Researcher: An arginine on a strand of the target, a CdiI immunity protein domain-containing protein, faces glutamates on our starting nanobody.

The target sequence is MGFEGAVWRLMRQEELLGEIVIDEADFPWLNGRFVPTPTFSEVKPWFDASLALMEAEEYEQFDHAYERIADTLSLVAPSGPVAEFLLHISDDRAWFRWSDEPFGDG

The nanobody starts as DVQLVESGGGLVQPGGSLRLSCVASGFTIEYGAMGWVRQAPGKGLEWVSEIFGRRLKLYADSVKGRFAISRDNAKNTLYLQMNRLKPEDTAVYYCARGEALNGTIVYAGQGTQVTVSS

Predicted starting complex, target first:
Amino acid sequence: MGFEGAVWRLMRQEELLGEIVIDEADFPWLNGRFVPTPTFSEVKPWFDASLALMEAEEYEQFDHAYERIADTLSLVAPSGPVAEFLLHISDDRAWFRWSDEPFGDG
Amino acid sequence: DVQLVESGGGLVQPGGSLRLSCVASGFTIEYGAMGWVRQAPGKGLEWVSEIFGRRLKLYADSVKGRFAISRDNAKNTLYLQMNRLKPEDTAVYYCARGEALNGTIVYAGQGTQVTVSS
Repeated sequence: MGFEGAVWRLMRQEELLGEIVIDEADFPWLNGRFVPTPTFSEVKPWFDASLALMEAEEYEQFDHAYERIADTLSLVAPSGPVAEFLLHISDDRAWFRWSDEPFGDG
Repeated sequence: DVQLVESGGGLVQPGGSLRLSCVASGFTIEYGAMGWVRQAPGKGLEWVSEIFGRRLKLYADSVKGRFAISRDNAKNTLYLQMNRLKPEDTAVYYCARGEALNGTIVYAGQGTQVTVSS
């Protein structure tokens, strides 16, 4: 199944924050070019902070920092919104993993 | 000092179930990536499942719907519930810290043998 060229959308409710044009699939990761809208600037610090913590291997702090991304934003595949996602954005690149199943307990 | 100790393997008939356990010490499993990989006889390592913090659970297509990853944070223990087992699930199963699918295994245990055979 080819994912190349698919356009995924980062949303805050009904508002588009940016598009991810997929150019590489390296399961479970999709990678692509990130094309922000002007509104993305409002949430960019959240992505910068969470990525810095991931790179520092501060996983507990990462999880807390990522909570506002997970609770506030949605990631929308061409087929519709996904249930869970782990998304990084830096400069004009985005890379993410996702699940169609909610995380659940345990 | 980090240690991962797998248990719960054994011999089971096709269609049966097993639950693998992985007790971790030296770090807290609640955050970051933990997962399961397996090695069938004569094969390389195959990624099976991953849990990342409180965010994601992922499964290889070959086990999706049959296997369930979970954890007990109070016991610092990772689990893999394996249902509807098939002969092709026969392998040594390893618990791993890190994102094993992209080649980033930081720690792994000694493994536990699962054999699915009539």

Modeller: Every structure and binding effect here is computed, and none has been tested experimentally. Numbering is sequential along each chain, with no antibody scheme. Each step starts from the best design so far and is compared with it.

Researcher: Is binding better after R55I, in the binder's CDR2 loop, or not?

Modeller: Better, the prediction says. Arg55 forms a salt bridge and hydrogen bond with target Asp63, whereas isoleucine rests against Phe62, Asp63 and Tyr66 on that helix. A nonpolar side chain probably suits those rings, though binder Arg54 also gains polar contacts. R55I carries forward.

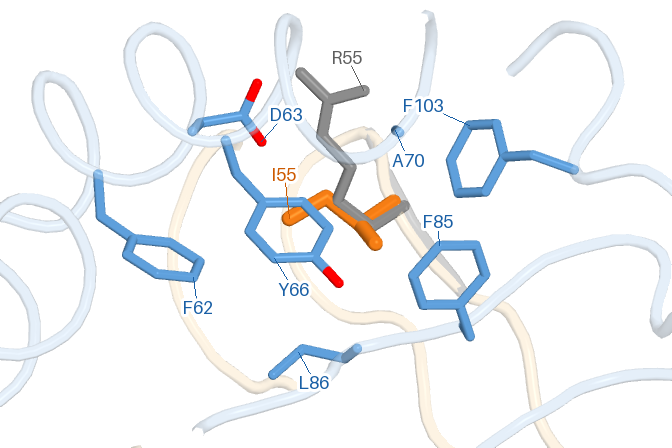
R55I near target Phe62, Asp63 and Tyr66, with the old side chain gray, the new one orange and target residues blue. The close-ups each come from a single predicted structure, whose polar contacts are dashed; a bond that most other predictions lack is treated as absent in the text.

Researcher: With I55W+K57G+L58W, would the binder hold on more firmly?

Modeller: No, far less firmly by prediction. The old side chains touch the target's helix, Phe103, Pro28 and Arg97. The variant cannot be placed reliably, so its contacts offer no explanation and no single replacement takes the blame.

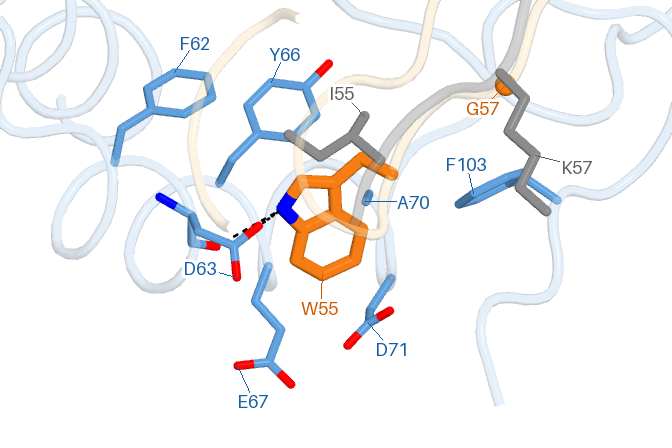
I55W+K57G near target Phe62, Tyr66 and Phe103.

Researcher: So if I introduce G103P in CDR3, does binding go down?

Modeller: Yes, predicted binding drops. Neither glycine nor proline keeps a steady contact with the target, so the contacts leave this unexplained.

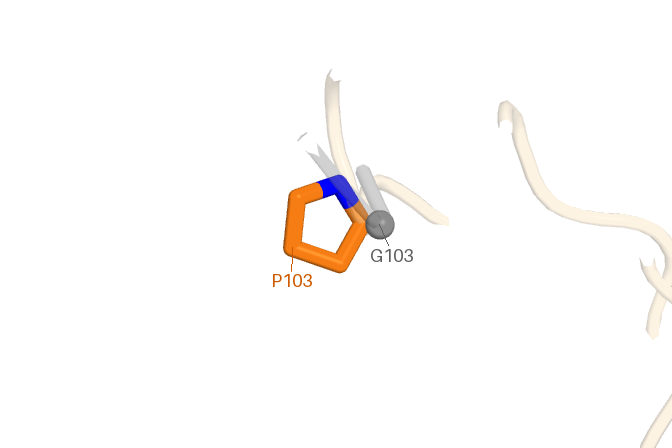
G103P, with no target residue near enough to draw.

Researcher: In what direction, if any, would R54N in CDR2 move binding?

Modeller: Upward in the model, and we keep it. Arg54 forms salt bridges with target Asp63 and Glu67 and a hydrogen bond with His64. Asparagine gives those up, retains the backbone bond to Asp63 and adds a side-chain hydrogen bond to it. Those salt bridges appear dispensable, perhaps because water competes for the charges.

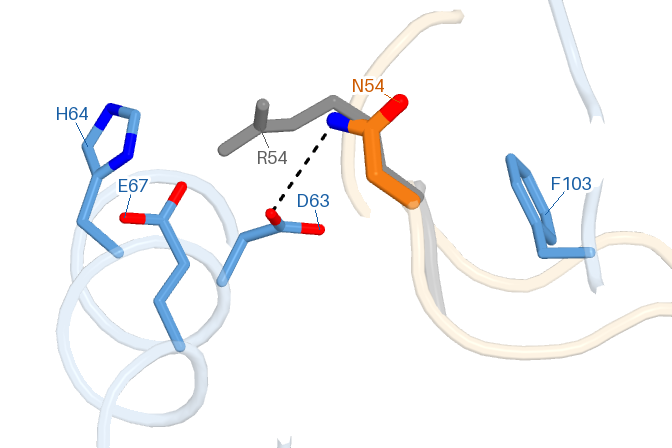
R54N beside target Asp63, His64 and Glu67.

Researcher: Does Y31F+N54Q+L58V weaken or strengthen the grip?

Modeller: It weakens the predicted grip. In CDR1, Phe31 lacks tyrosine's contact with target His64. Gln54 keeps only the backbone bond to target Asp63, and Val58 trades target Pro28 for Phe27. Contacts also shift elsewhere, and the three effects cannot be separated.

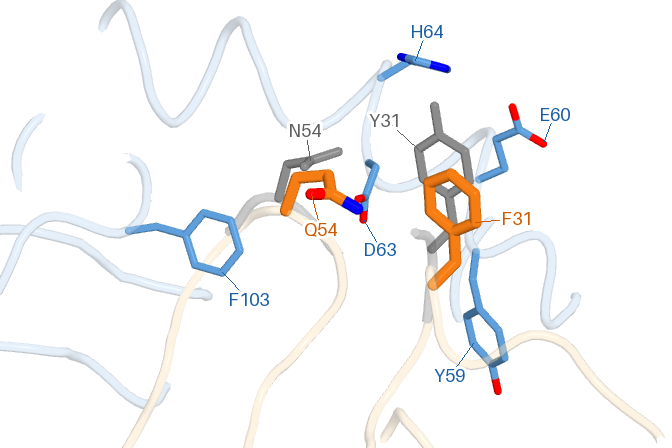
Y31F+N54Q near target Tyr59, Glu60, Asp63 and His64.

Researcher: Does L56Q, in CDR2, do anything to binding at all?

Modeller: Yes, it is predicted to weaken it greatly. Leu56 lies across target strand residues Glu84, Leu86, Arg97 and Trp98. Glutamine hydrogen-bonds to that arginine but leaves the others, which suggests that polar bonds cannot make up for the lost packing.

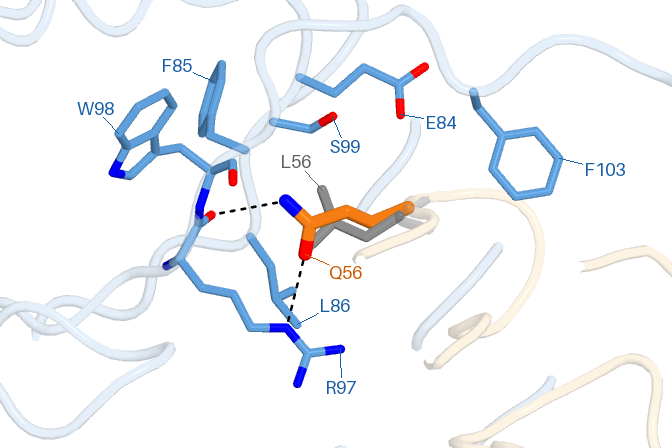
L56Q among target Glu84, Leu86, Arg97 and Trp98.

Researcher: Is binding better after E50F, just before CDR2?

Modeller: No, it is computed to be worse. Glu50 pairs with target Arg97, while phenylalanine finds no lasting partner. Losing that salt bridge is a likely cause, although binder Leu56 also loses some packing.

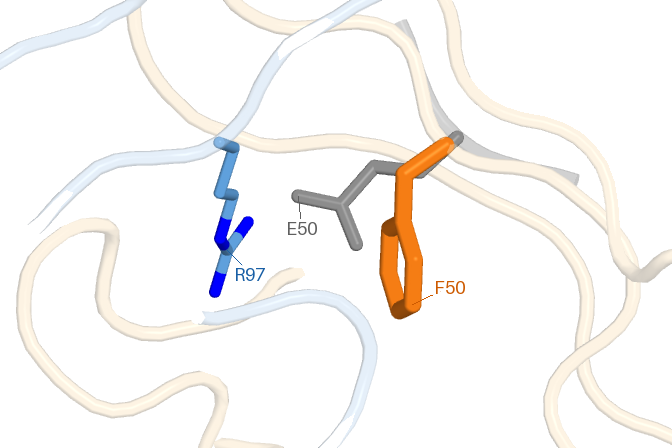
E50F beside target Arg97.

Researcher: Would the binder hold on more firmly with L56E?

Modeller: No, the modelled hold is far weaker. Glutamate makes a salt bridge with target Arg97 and a hydrogen bond to the backbone of Leu86, but loses most of leucine's packing. Both polar replacements point to a hydrophobic preference here.

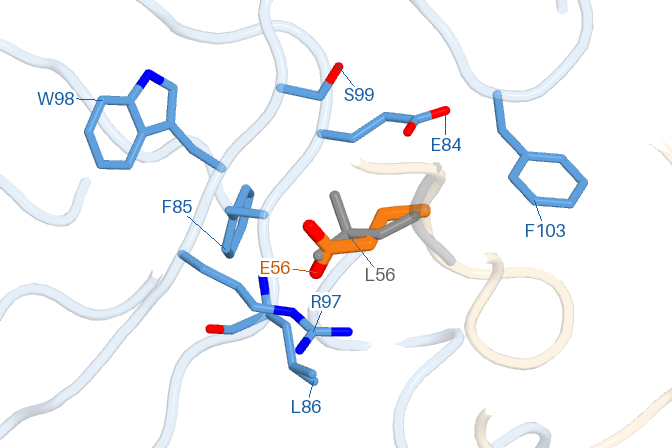
L56E among target Leu86, Arg97 and Trp98.

Researcher: If I introduce L58D, just past CDR2, does binding go down?

Modeller: Yes, it is expected to drop. Leu58 touches target Pro28 and Arg97; aspartate pairs with the arginine but leaves the proline. Binder Trp47 and Leu56 lose contacts too. Despite gains elsewhere, a charge pair again seems a poor exchange for nonpolar contact.

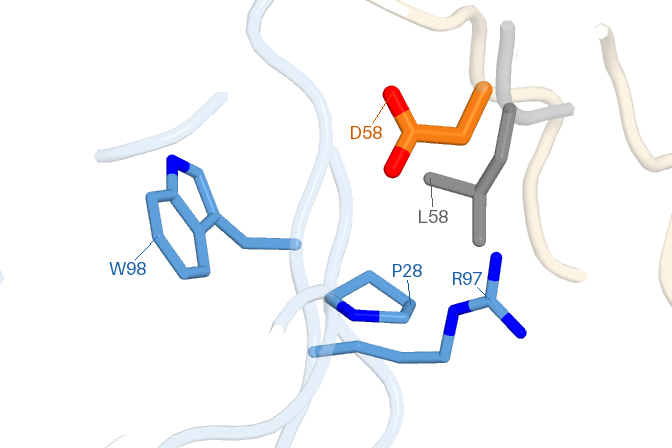
L58D near target Pro28, Arg97 and Trp98.

Researcher: Which way, if any, would E50L+I55V+L101F move binding?

Modeller: Sharply downward in the prediction. Leu50 only grazes target Arg97, with no salt bridge. The shorter Val55 no longer reaches target Phe62, and CDR3 position 101 moves from target Pro28 to Met54. Any of these could contribute.

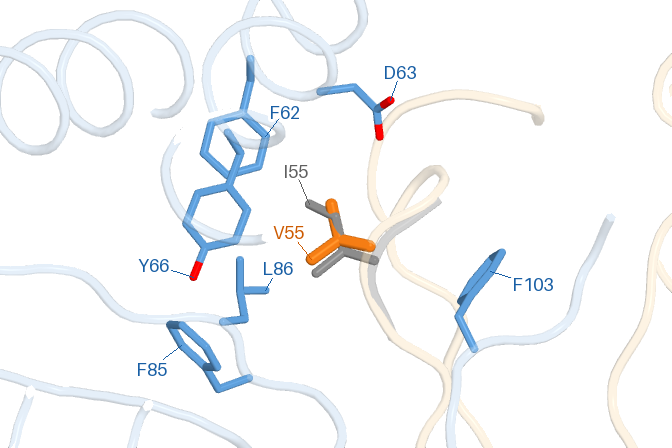
I55V near target Phe62, Tyr66 and Leu86.

Researcher: Does K57I+A100P+V106K weaken or strengthen the grip?

Modeller: It strengthens the modelled grip, so all three join R55I and R54N. Ile57 loses lysine's contact with target Asp105, keeps Phe103 and adds a backbone hydrogen bond to Ser99. Two CDR3 positions that had no steady partners now engage: Pro100 sits against target Met54, Glu57 and Tyr59, and Lys106 forms a salt bridge with that glutamate. The credit belongs to the set.

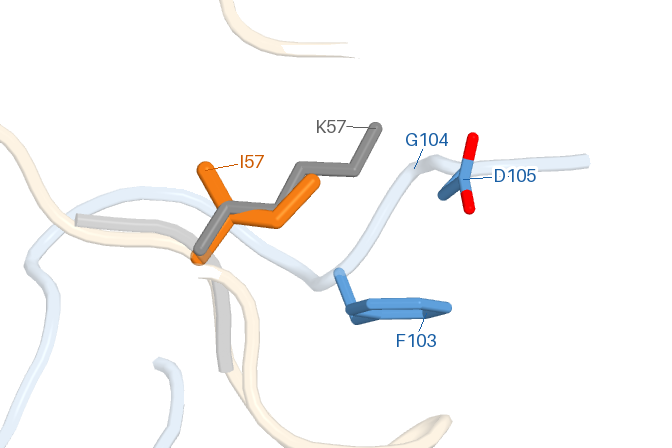
K57I beside target Phe103, Gly104 and Asp105.

Researcher: Does E30S+I55R+N102G do anything to binding?

Modeller: Yes, predicted binding becomes much weaker. Binder position 30 has no steady contact either way, and Gly102 gains a backbone bond to target Trp29. Arg55 recovers its salt bridge with target Asp63 but leaves Phe62, while binder Asn54 loses its backbone bond. The first step makes Arg55 a suspect, though it is not isolated here.

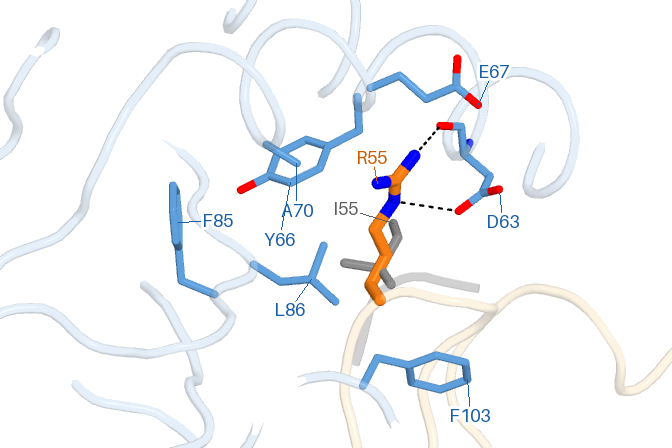
I55R near target Asp63, Tyr66 and Glu67.

Researcher: Is binding better after I51A, at the start of CDR2, or not?

Modeller: It's worse in the model. Ile51 leans on Phe103 in the target's terminal loop, and alanine loses that contact, presumably because a methyl group is too short to reach the ring.

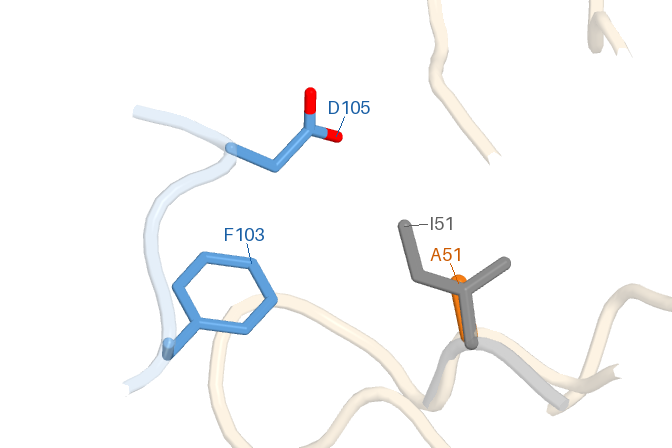
I51A near target Phe103 and Asp105.

Researcher: Would G103P give a firmer hold on the best design so far?

Modeller: No, the predicted hold is about as firm as before, so glycine stays. Proline settles against target Trp29, which glycine merely brushes, and binder Leu101 gains target Trp95. The same replacement is unfavorable in the earlier design, so its effect seems to depend on its surroundings.

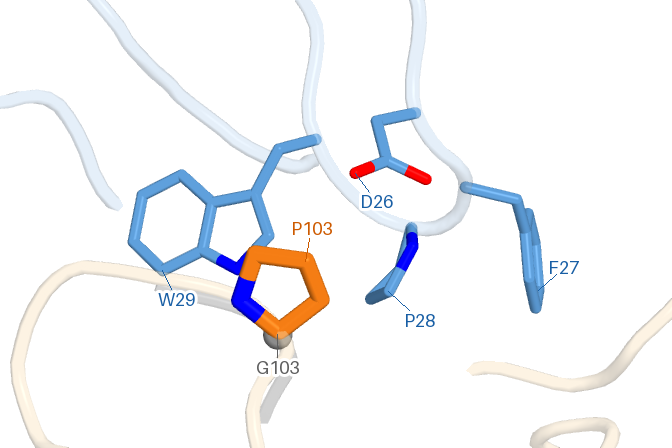
G103P near target Asp26, Phe27, Pro28 and Trp29.

Researcher: So if I introduce N54Y+G103P+T104G, does binding go down?

Modeller: No, computed binding goes up, and all three are kept. Tyr54 preserves asparagine's backbone bond to target Asp63 and its contact with target Phe103, and adds packing against the aspartate. Binder Pro103 now meets target Asp26 and Trp29, while position 104 still has no steady partner. Glycine may help the loop accommodate proline, but nothing isolates that effect.

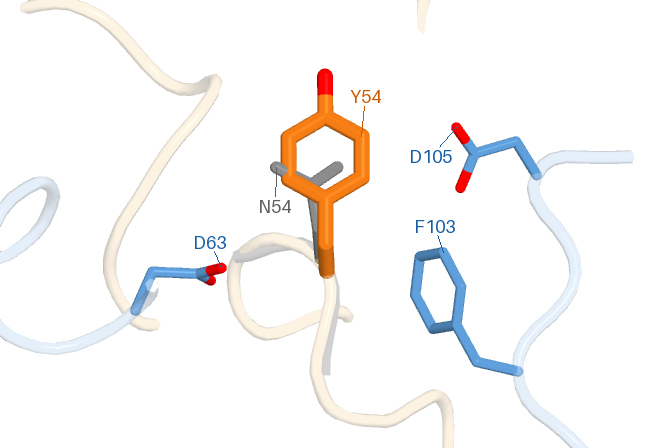
N54Y near target Asp63, Phe103 and Asp105.

Researcher: In what direction, if any, would K106E move binding?

Modeller: Neither; the prediction stays about where it is, and lysine remains. Glutamate turns a salt bridge with target Glu57 into neighboring negative charges. That this makes so little difference suggests the pair contributes little.

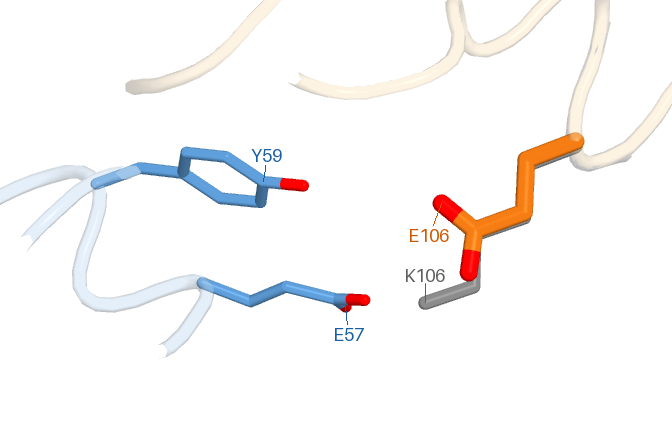
K106E near target Glu57 and Tyr59.

Researcher: Which design comes out best overall?

Modeller: The one carrying R54Y+R55I+K57I+A100P+G103P+T104G+V106K. It is predicted to bind far better than the start, with a confidently modelled interface.

Its sequence is DVQLVESGGGLVQPGGSLRLSCVASGFTIEYGAMGWVRQAPGKGLEWVSEIFGYILILYADSVKGRFAISRDNAKNTLYLQMNRLKPEDTAVYYCARGEPLNPGIKYAGQGTQVTVSS

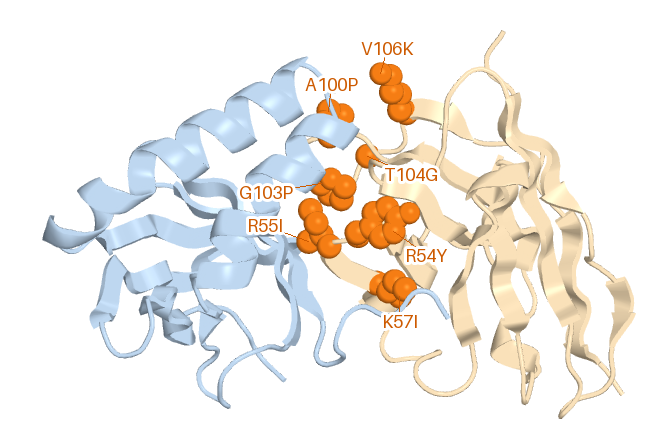
The final complex, with the target pale blue, the binder pale orange and side chains that differ from the start as orange spheres.

Researcher: What does this target want from a binder?

Modeller: The predictions favor a hydrophobic stretch in and around CDR2: Ile51 against target Phe103, Ile55 against target Phe62 and Tyr66, Leu56 across the target's strands, and Leu58 against target Pro28 and Arg97. They also favor keeping Glu50 paired with that arginine. Binder Tyr31, Trp47, Phe52 and Leu101 add packing, though none is changed alone.

Binder position 54 can bond to target Asp63 through the backbone and needs no positive charge. Tyr54, Ile57, Pro100, Pro103 and Gly104 are supported only in combinations, and position 106 tolerates either charge.

The predictions argue against polar or charged side chains at binder position 56, aspartate at 58, arginine at 55, shortening Ile51 and making position 50 hydrophobic. On this surface, they do not favor giving up nonpolar packing to gain a salt bridge.